# Antibody Fv substitutions at a lysine-centered site on a C-type cytochrome

A loop lysine is the most distinctive residue of this site on a C-type cytochrome from Arcobacteraceae: both chains of the starting antibody Fv form salt bridges with it. All structures and binding effects described here are predicted by computation, not measured in a laboratory.

Target: MAVSDATESASAKVAAAAPSINAQALFGACAGCHGQNGEKPALGKSQVIQGWDKAKVIEALNGYKDGSYGGVMKGVMKGQVATKSDAEIDALAEFISNL

Starting design: VH: QVQLQQSGAELVKPGASVKLSCKASGYTSNITLFYWVKQRPGQGLEWIGEIISVLDLANFNEKFKSKATLTVDKSSSTAYMQLSSLTSEDSAVYYCTRATADVYWGQGTLVTVSA VL: DIQMTQSPASLSVSVGETVTITCRASENLDNQLAWYQQKQGKSPQLLVYAASYLADGVPSRFSGSGSGTQYSLKINSLQSEDFGSYYCQHQGEEHDTFGGGTKLEIK

Here is the predicted structure of the unmutated complex.
């Protein structure tokens, strides 16, 4: 049954050509408030996010997305993350955790 | 890089209203916070309130809730504060502040309320 | 509302001395505290944000510390340009509060 192996190779090749998530570009929208390296408090109010591990970032971003996290800043951050996919959130959190 | 230019000094009569402006120049963003601070001569800093530009959401110190109105003109990057029903207690320097990743202060506007 | 008690209210010191200014809050600020310097006739300038982060361009002789309800600004080896008034500020979600200020004068 060699057909399944050839199909999987072609499928993997097509999948490899798909656009990758550019976490640095995604963070660009965040840097205007959080600083280029996550080192600034957004709007003078947020915690500094530089030094957060990936799990903490994922928890915060998902909390903003579902409305369970934040006060006044909730509306601002929800607008930034509401349309992000799980893959985009994962990539962004990985990028932020290495700042 | 970002500069805040506040409107000029005001000399006004009791009972009048005044509208102060604070224009941001340089790089600007849809997501910004302006807040205003009162300082009477020889006194400390007193937070009046804030407005988050993208939400048109304002929060106030309870003391100033009926005194001050905050707005933002996003197209000109200008924040405004209107002070109503002025009394001598409103004579002060008023600072505007703009926050994104960094915090910038305007030069202050002197308001003098005199009969 | 959060009460902020800043001490001392004034301090007379000489160039070269080390100064500590404190800010006590009625409740946990979760490090959402900034320090400002205001020289006579000028706008306030940010020194420290998030309790301990030094703002860009601020000399390393300044440092912020503390957590919870107690925070400090320390100035090592005071310089002549450091005289003026100092304020702590809590930047809360829906309300900010300034401390009463500390006037730092030349002895």
């Amino acid at each position: 049954m060699a057909v399944s192996d050839a199909t999987e190779s072609a499928s993997a090749k097509v999948a490899a050509a798909a656009p990758s998530i550019n976490a640095q570009a995604l963070f660009g929208a965040c840097a205007g408030c959080h600083g280029q390296n996550g080192e600034k408090p957004a709007l003078g109010k947020s915690q500094v996010i530089q030094g957060w591990d990936k799990a903490k970032v994922i928890e915060a971003l998902n909390g903003y997305k579902d409305g369970s996290y934040g006060g006044v800043m909730k509306g601002v951050m929800k607008g930034q993350v509401a349309t992000k996919s799980d893959a985009e959130i994962d990539a962004l959190a990985e990028f932020i955790s290495n700042l | 890089q970002v500069q805040l230019q506040q409107s000029g000094a005001e000399l006004v009569k009791p009972g009048a209203s005044v509208k102060l402006s604070c224009k941001a120049s340089g790089y600007t963003s849809n997501i910004t916070l302006f807040y205003w601070v009162k300082q009477r001569p020889g006194q400390g800093l007193e937070w009046i309130g804030e407005i988050i530009s993208v939400l048109d959401l304002a929060n106030f110190n309870e003391k100033f809730k009926s005194k001050a109105t905050l707005t933002v003109d996003k197209s000109s990057s200008t924040a405004y504060m209107q002070l109503s029903s002025l009394t001598s207690e409103d004579s002060a320097v008023y600072y505007c502040t703009r926050a994104t990743a960094d915090v910038y202060w305007g030069q202050g506007t002197l308001v003098t309320v005199s009969a | 509302d959060i009460q902020m008690t800043q001490s001392p209210a004034s301090l007379s010191v000489s160039v070269g001395e080390t100064v500590t200014i404190t800010c006590r809050a009625s409740e946990n600020l979760d490090n959402q505290l900034a320090w400002y310097q205001q020289k006579q006739g000028k706008s306030p300038q940010l020194l420290v944000y998030a309790a301990s982060y030094l703002a860009d361009g601020v000399p390393s002789r300044f440092s912020g510390s503390g957590s919870g309800t107690q925070y400090s600004l320390k100035i090592n080896s005071l310089q002549s340009e450091d005289f003026g008034s100092y304020y702590c500020q809590h930047q809360g979600e829906e309300h900010d509060t300034f401390g009463g200020g500390t006037k730092l004068e030349i002895k």

Numbering is sequential along each chain. Binder residues are marked HC (heavy chain) or LC (light chain), and unmarked residues, such as this lysine, Lys45, belong to the target.

## Variant 1: HC p.Ser29Phe; LC p.Ala55Glu

With these two substitutions, predicted binding is essentially unchanged. HC Phe29 adds packing against Gly32 and Cys33. LC Glu55 forms a salt bridge with Lys40, but LC Asp56 loses its own, suggesting an exchange of partners with little net gain. The starting sequence remains the working design.

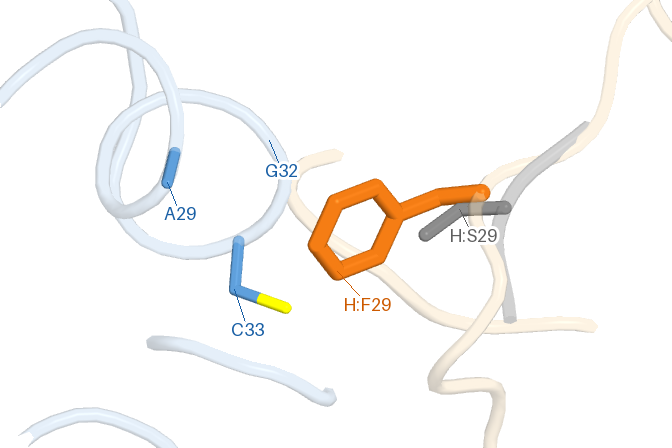
HC p.Ser29Phe, with the old side chain in gray, the new one in orange, and target Ala29, Gly32 and Cys33 in blue. In every panel, a dashed line is a polar contact in that particular model; the text counts only contacts that most of the models share.

## Variant 2: HC p.Ser29Phe, p.Ala58Arg, p.Thr100Ser; LC p.Ala55Glu

This combination is predicted to stabilize the complex and becomes the working design. The contact changes of variant 1 recur, and LC Glu93 gains a backbone hydrogen bond to Lys45. The two additional substitutions make the difference here, although their own contacts do not explain it: HC Arg58 has no persistent target contact, and HC Ser100 keeps threonine's main-chain bond with Leu43.

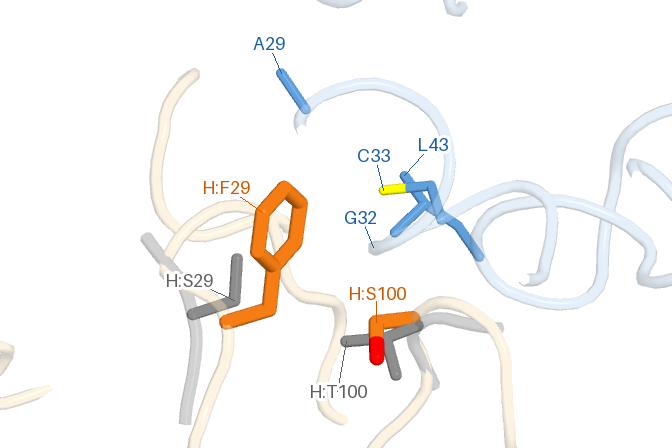
HC p.Thr100Ser and p.Ser29Phe with target Gly32, Cys33 and Leu43.

## Variant 3: HC p.Phe29Gly; LC p.Gly92Leu

Predicted affinity decreases, and neither substitution is kept. Removing the ring eliminates its packing against Gly32 and Cys33. LC Leu92 loses glycine's backbone hydrogen bond to Lys45, and the LC Asp30 backbone releases Gln47. Either substitution could be responsible.

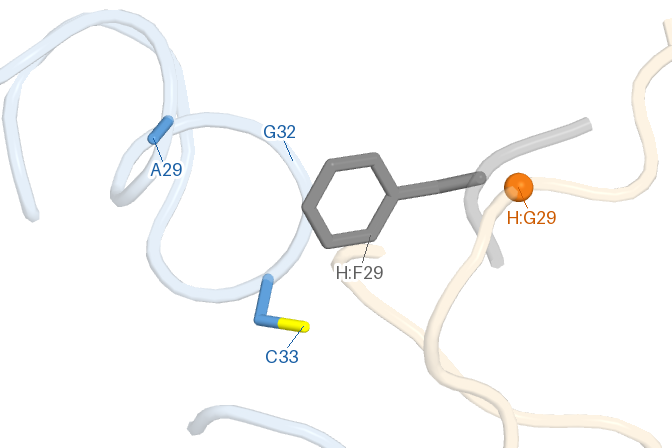
HC p.Phe29Gly beside target Ala29, Gly32 and Cys33.

## Variant 4: HC p.Thr32Ala, p.Leu55Ile; LC p.Tyr53Arg

Predicted binding is improved, and all three substitutions are carried forward. LC Arg53 preserves tyrosine's contact with Val48 and adds a hydrogen bond to Gln50; its aliphatic stem and polar tip plausibly suit this mixed surface. HC Ile55 covers Gly75 and Val76 as leucine does, while HC position 32 still only grazes Leu43.

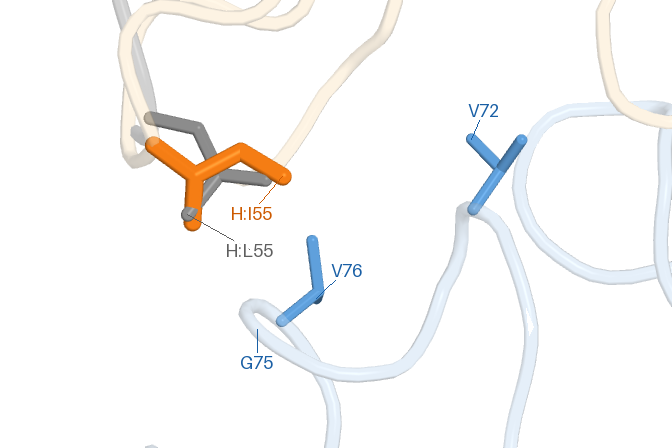
HC p.Leu55Ile with target Val72, Gly75 and Val76.

## Variant 5: LC p.Gln91Ser, p.Gly92Thr, p.His95Ser

The trio is computed to be favorable and enters the working design. LC Ser91 trades glutamine's Gly44 contacts for a hydrogen bond to Lys45. LC Thr92 retains the backbone bond to that lysine, which LC Ser95 merely brushes. HC Leu33, HC Ile55 and HC Leu57 now pack against Met73, perhaps outweighing the packing lost by HC Leu33 on Leu43 and by LC Glu93 on Val72.

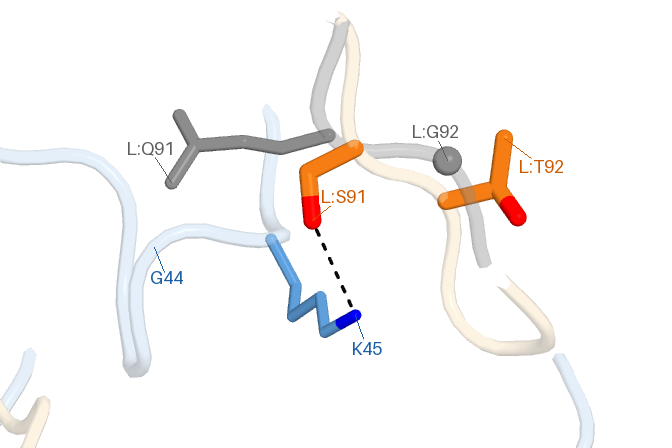
LC p.Gln91Ser and p.Gly92Thr near target Gly44 and Lys45.

## Variant 6: HC p.Phe29Val, p.Glu50Pro, p.Ala99Ile; LC p.Thr92Gly

These substitutions are predicted to destabilize the complex and are discarded. HC Pro50 cannot maintain the salt bridge to Lys45, the smaller HC Val29 misses Cys33, and packing around Met73 thins. Each loss may contribute. HC Ile99 and LC Gly92 preserve their predecessors' contacts.

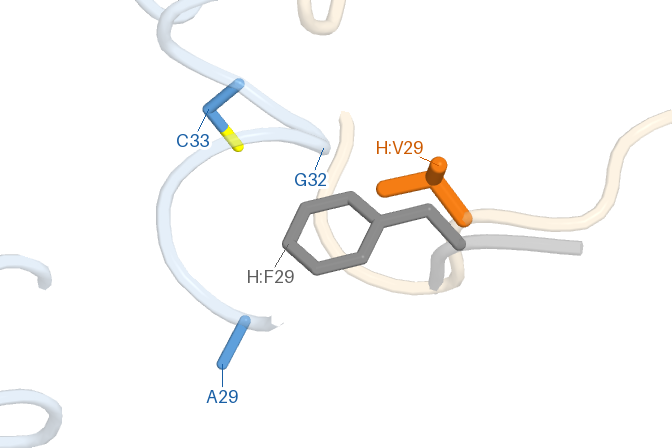
HC p.Phe29Val beside target Ala29, Gly32 and Cys33.

## Variant 7: HC p.Leu33Lys, p.Ala99Ile, p.Ser100Gln; LC p.Arg53Lys

Predicted affinity decreases sharply, so the working design stands. HC Lys33 bonds to the Leu43 backbone but gives up Met73 and places a positive charge near Lys45, making repulsion a likely contributor. LC Lys53 lacks arginine's bond to Gln50, whereas HC Ile99 and HC Gln100 maintain the existing Leu43 contacts.

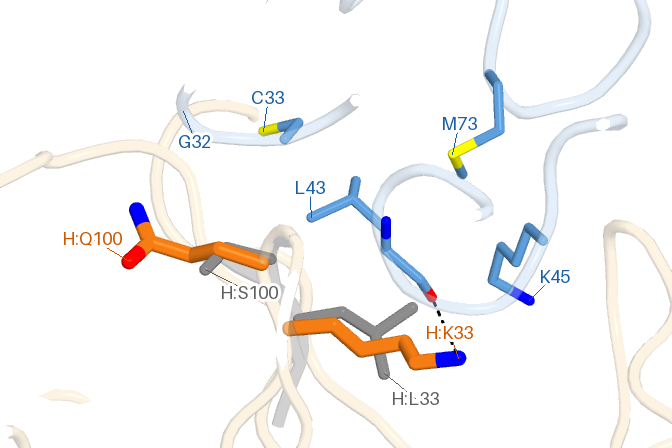
HC p.Ser100Gln and p.Leu33Lys with target Leu43, Lys45 and Met73.

## Variant 8: HC p.Asn59Gln; LC p.Ser91Gly

The pair leaves predicted binding about unchanged and is not adopted. HC position 59 stays at the margin of Val72 and Met73. The LC Ser91 bond to Lys45 disappears, so it is either dispensable or perhaps offset by a new bond from LC Gln32 to Gln47.

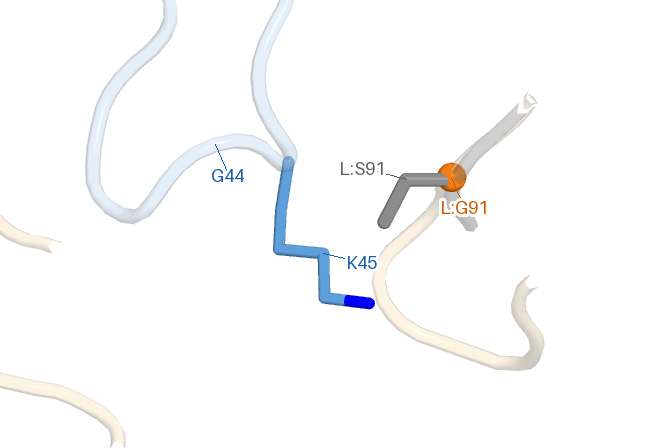
LC p.Ser91Gly near target Gly44 and Lys45.

## Variant 9: LC p.Tyr49Ile, p.Thr92Val, p.Glu94Asp

This set is computed to be unfavorable and is dropped. Framework residue LC Ile49 still rests against Lys40 and Pro41. However, LC Val92 loses the backbone bond to Lys45, the shorter LC Asp94 scarcely reaches Val72, and HC packing on Met73 recedes.

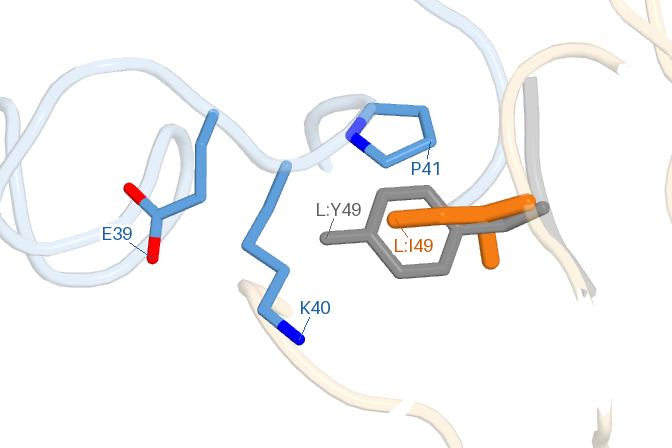
LC p.Tyr49Ile with target Glu39, Lys40 and Pro41.

## Variant 10: HC p.Ala32Ile; LC p.Ser91Leu

Predicted binding is reduced, leaving the working design as it is. HC Ile32 remains peripheral, while LC Leu91 replaces a hydrogen bond with packing against Gly44 and Lys45. HC contacts shift from Met73 toward Leu43 and Val76. Because glycine is tolerated at LC position 91 in variant 8, added bulk seems a likelier cause than the missing bond.

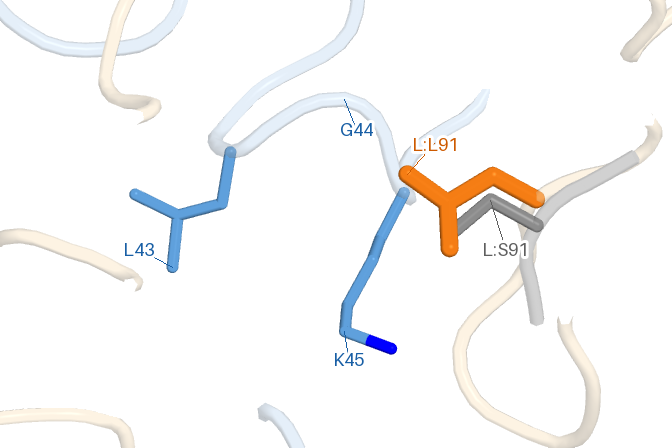
LC p.Ser91Leu beside target Leu43, Gly44 and Lys45.

## Variant 11: HC p.Phe29Leu; LC p.Leu29Ile, p.Gln32His, p.Thr92Gly

Together these are predicted to destabilize the complex, and none is retained. LC His32 and LC Gly92 preserve the hydrogen bonds with Lys45, and LC Ile29 makes no lasting target contact. The cost may lie with HC Leu29, which misses Cys33, or with diminished HC packing on Met73.

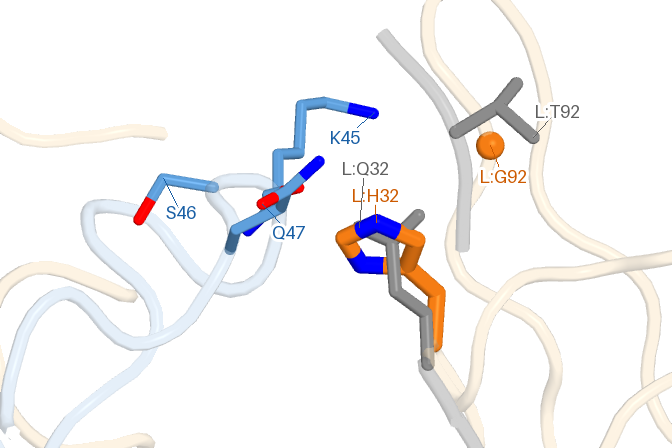
LC p.Gln32His and p.Thr92Gly with target Lys45, Ser46 and Gln47.

## Variant 12: HC p.Phe34Trp, p.Ile52Val

Predicted affinity increases, and both substitutions join the working design. Neither aromatic residue at HC position 34 steadily touches the target, and HC Val52 keeps isoleucine's Met73 contact. HC Leu33 regains Leu43 while holding Met73, and LC Tyr49 bonds to the Glu39 backbone, suggesting an indirect adjustment of the fit.

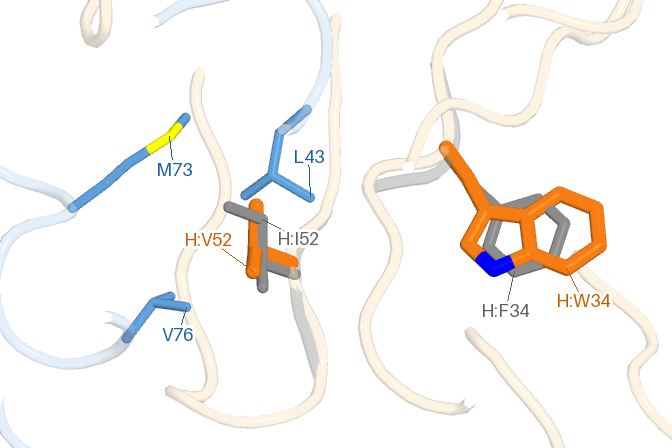
HC p.Ile52Val and p.Phe34Trp with target Leu43, Met73 and Val76.

## Variant 13: LC p.Gln32Thr, p.Glu93Tyr

The pair is computed to be unfavorable and is set aside. LC Tyr93 packs against Lys45, Ser46 and Met73 but forfeits glutamate's hydrogen bonds to the backbone of Gly71, Val72 and Met73. The shorter LC Thr32 loses the bond to the Lys45 backbone. The new packing apparently cannot compensate for these polar losses.

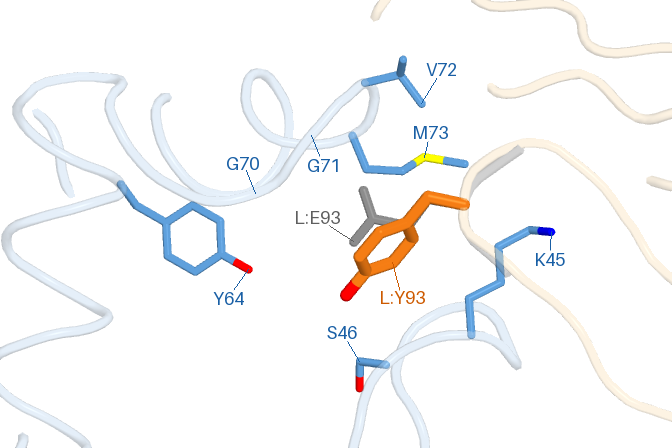
LC p.Glu93Tyr among target Lys45, Ser46, Gly71, Val72 and Met73.

## Variant 14: HC p.Val52Ile, p.Arg58Ile; LC p.Thr92Gly

Predicted binding is reduced, and the substitutions are not kept. HC Ile52 contacts Val76 instead of Met73, which also loses HC Leu33, HC Ile55 and HC Leu57. HC position 58 still lacks steady contact, and LC Gly92 keeps the backbone bond. Since HC Ile52 reaches Met73 in earlier designs, the rearrangement probably involves the accompanying substitutions.

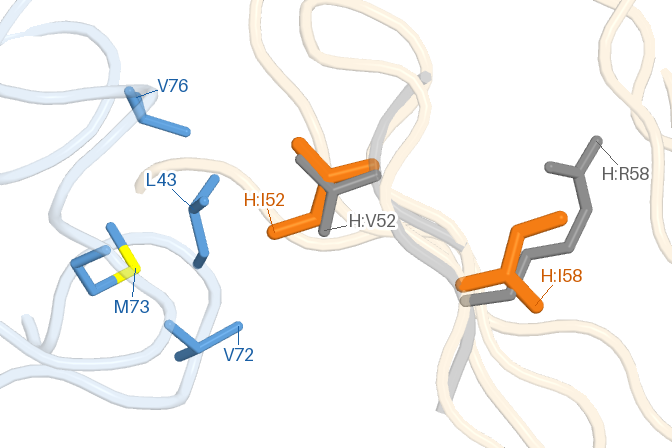
HC p.Val52Ile and p.Arg58Ile with target Val72, Met73 and Val76.

## Variant 15: LC p.Gln32His, p.Arg53Tyr, p.Ser91Gly, p.Thr92Gly

This combination is predicted to destabilize the complex strongly and is rejected. Hydrogen bonds vanish from LC position 53 to Gln50, LC position 91 to Lys45, LC Asp30 to Gln47 and LC Glu93 to Gly71. LC His32 still bonds to the Lys45 backbone, and LC Asp96 gains a salt bridge with that residue. Adjacent glycines may loosen the loop, although their effect is not isolated.

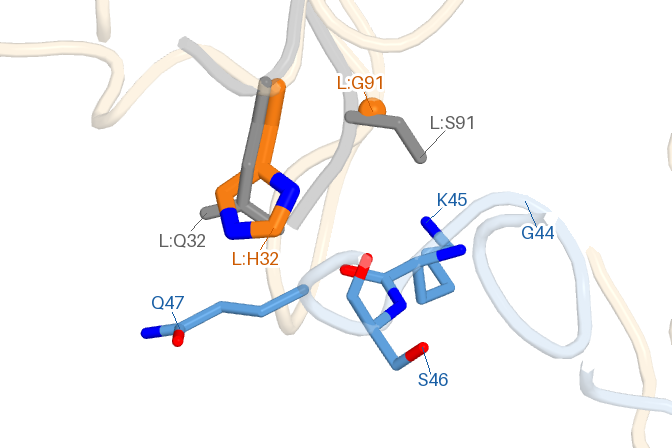
LC p.Gln32His and p.Ser91Gly near target Gly44, Lys45, Ser46 and Gln47.

## Final design and preferences of the site

Variant 12 is the best design overall, with predicted binding greatly improved over the start. It accumulates the substitutions of variants 2, 4, 5 and 12.

Final design: VH: QVQLQQSGAELVKPGASVKLSCKASGYTFNIALWYWVKQRPGQGLEWIGEIVSVIDLRNFNEKFKSKATLTVDKSSSTAYMQLSSLTSEDSAVYYCTRASADVYWGQGTLVTVSA VL: DIQMTQSPASLSVSVGETVTITCRASENLDNQLAWYQQKQGKSPQLLVYAASRLEDGVPSRFSGSGSGTQYSLKINSLQSEDFGSYYCQHSTEESDTFGGGTKLEIK

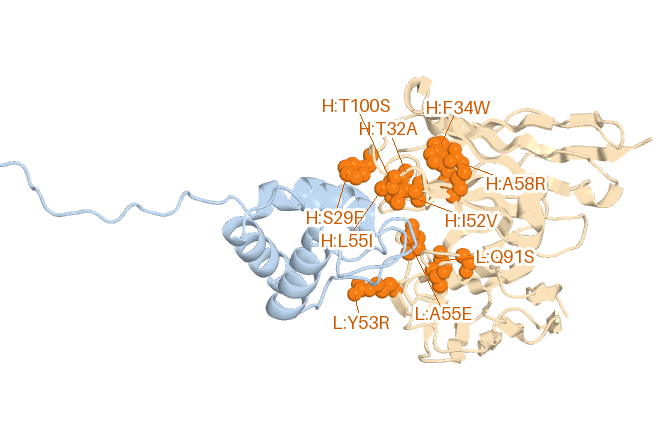
The final complex, with the target in pale blue, the binder in pale orange, and side chains that differ from the start as orange spheres.

Because substitutions always come in groups, preferences at single positions are inferences. Around Lys45, the predictions favor acidic HC Glu50, hydrogen-bonding LC Gln32, a small residue at LC position 91, and LC Thr92. Every variant replacing that threonine has reduced predicted binding. Nearby, the carboxylates of HC Asp102 and LC Glu55 pair with Lys40, while HC Ser100 and HC Ala101 make main-chain bonds to Leu43 and Gly32, respectively.

Around Met73, the predictions favor aliphatic side chains at HC positions 33, 52, 55 and 57, with LC Glu93 bonding to the target backbone. Elsewhere they favor aromatic HC Phe29 over Gly32 and Cys33, and LC Arg53 spanning Val48 and Gln50. They argue against a positive charge beside Lys45, bulk at LC position 91, paired glycines at LC positions 91 and 92, and changes that strip packing from Met73.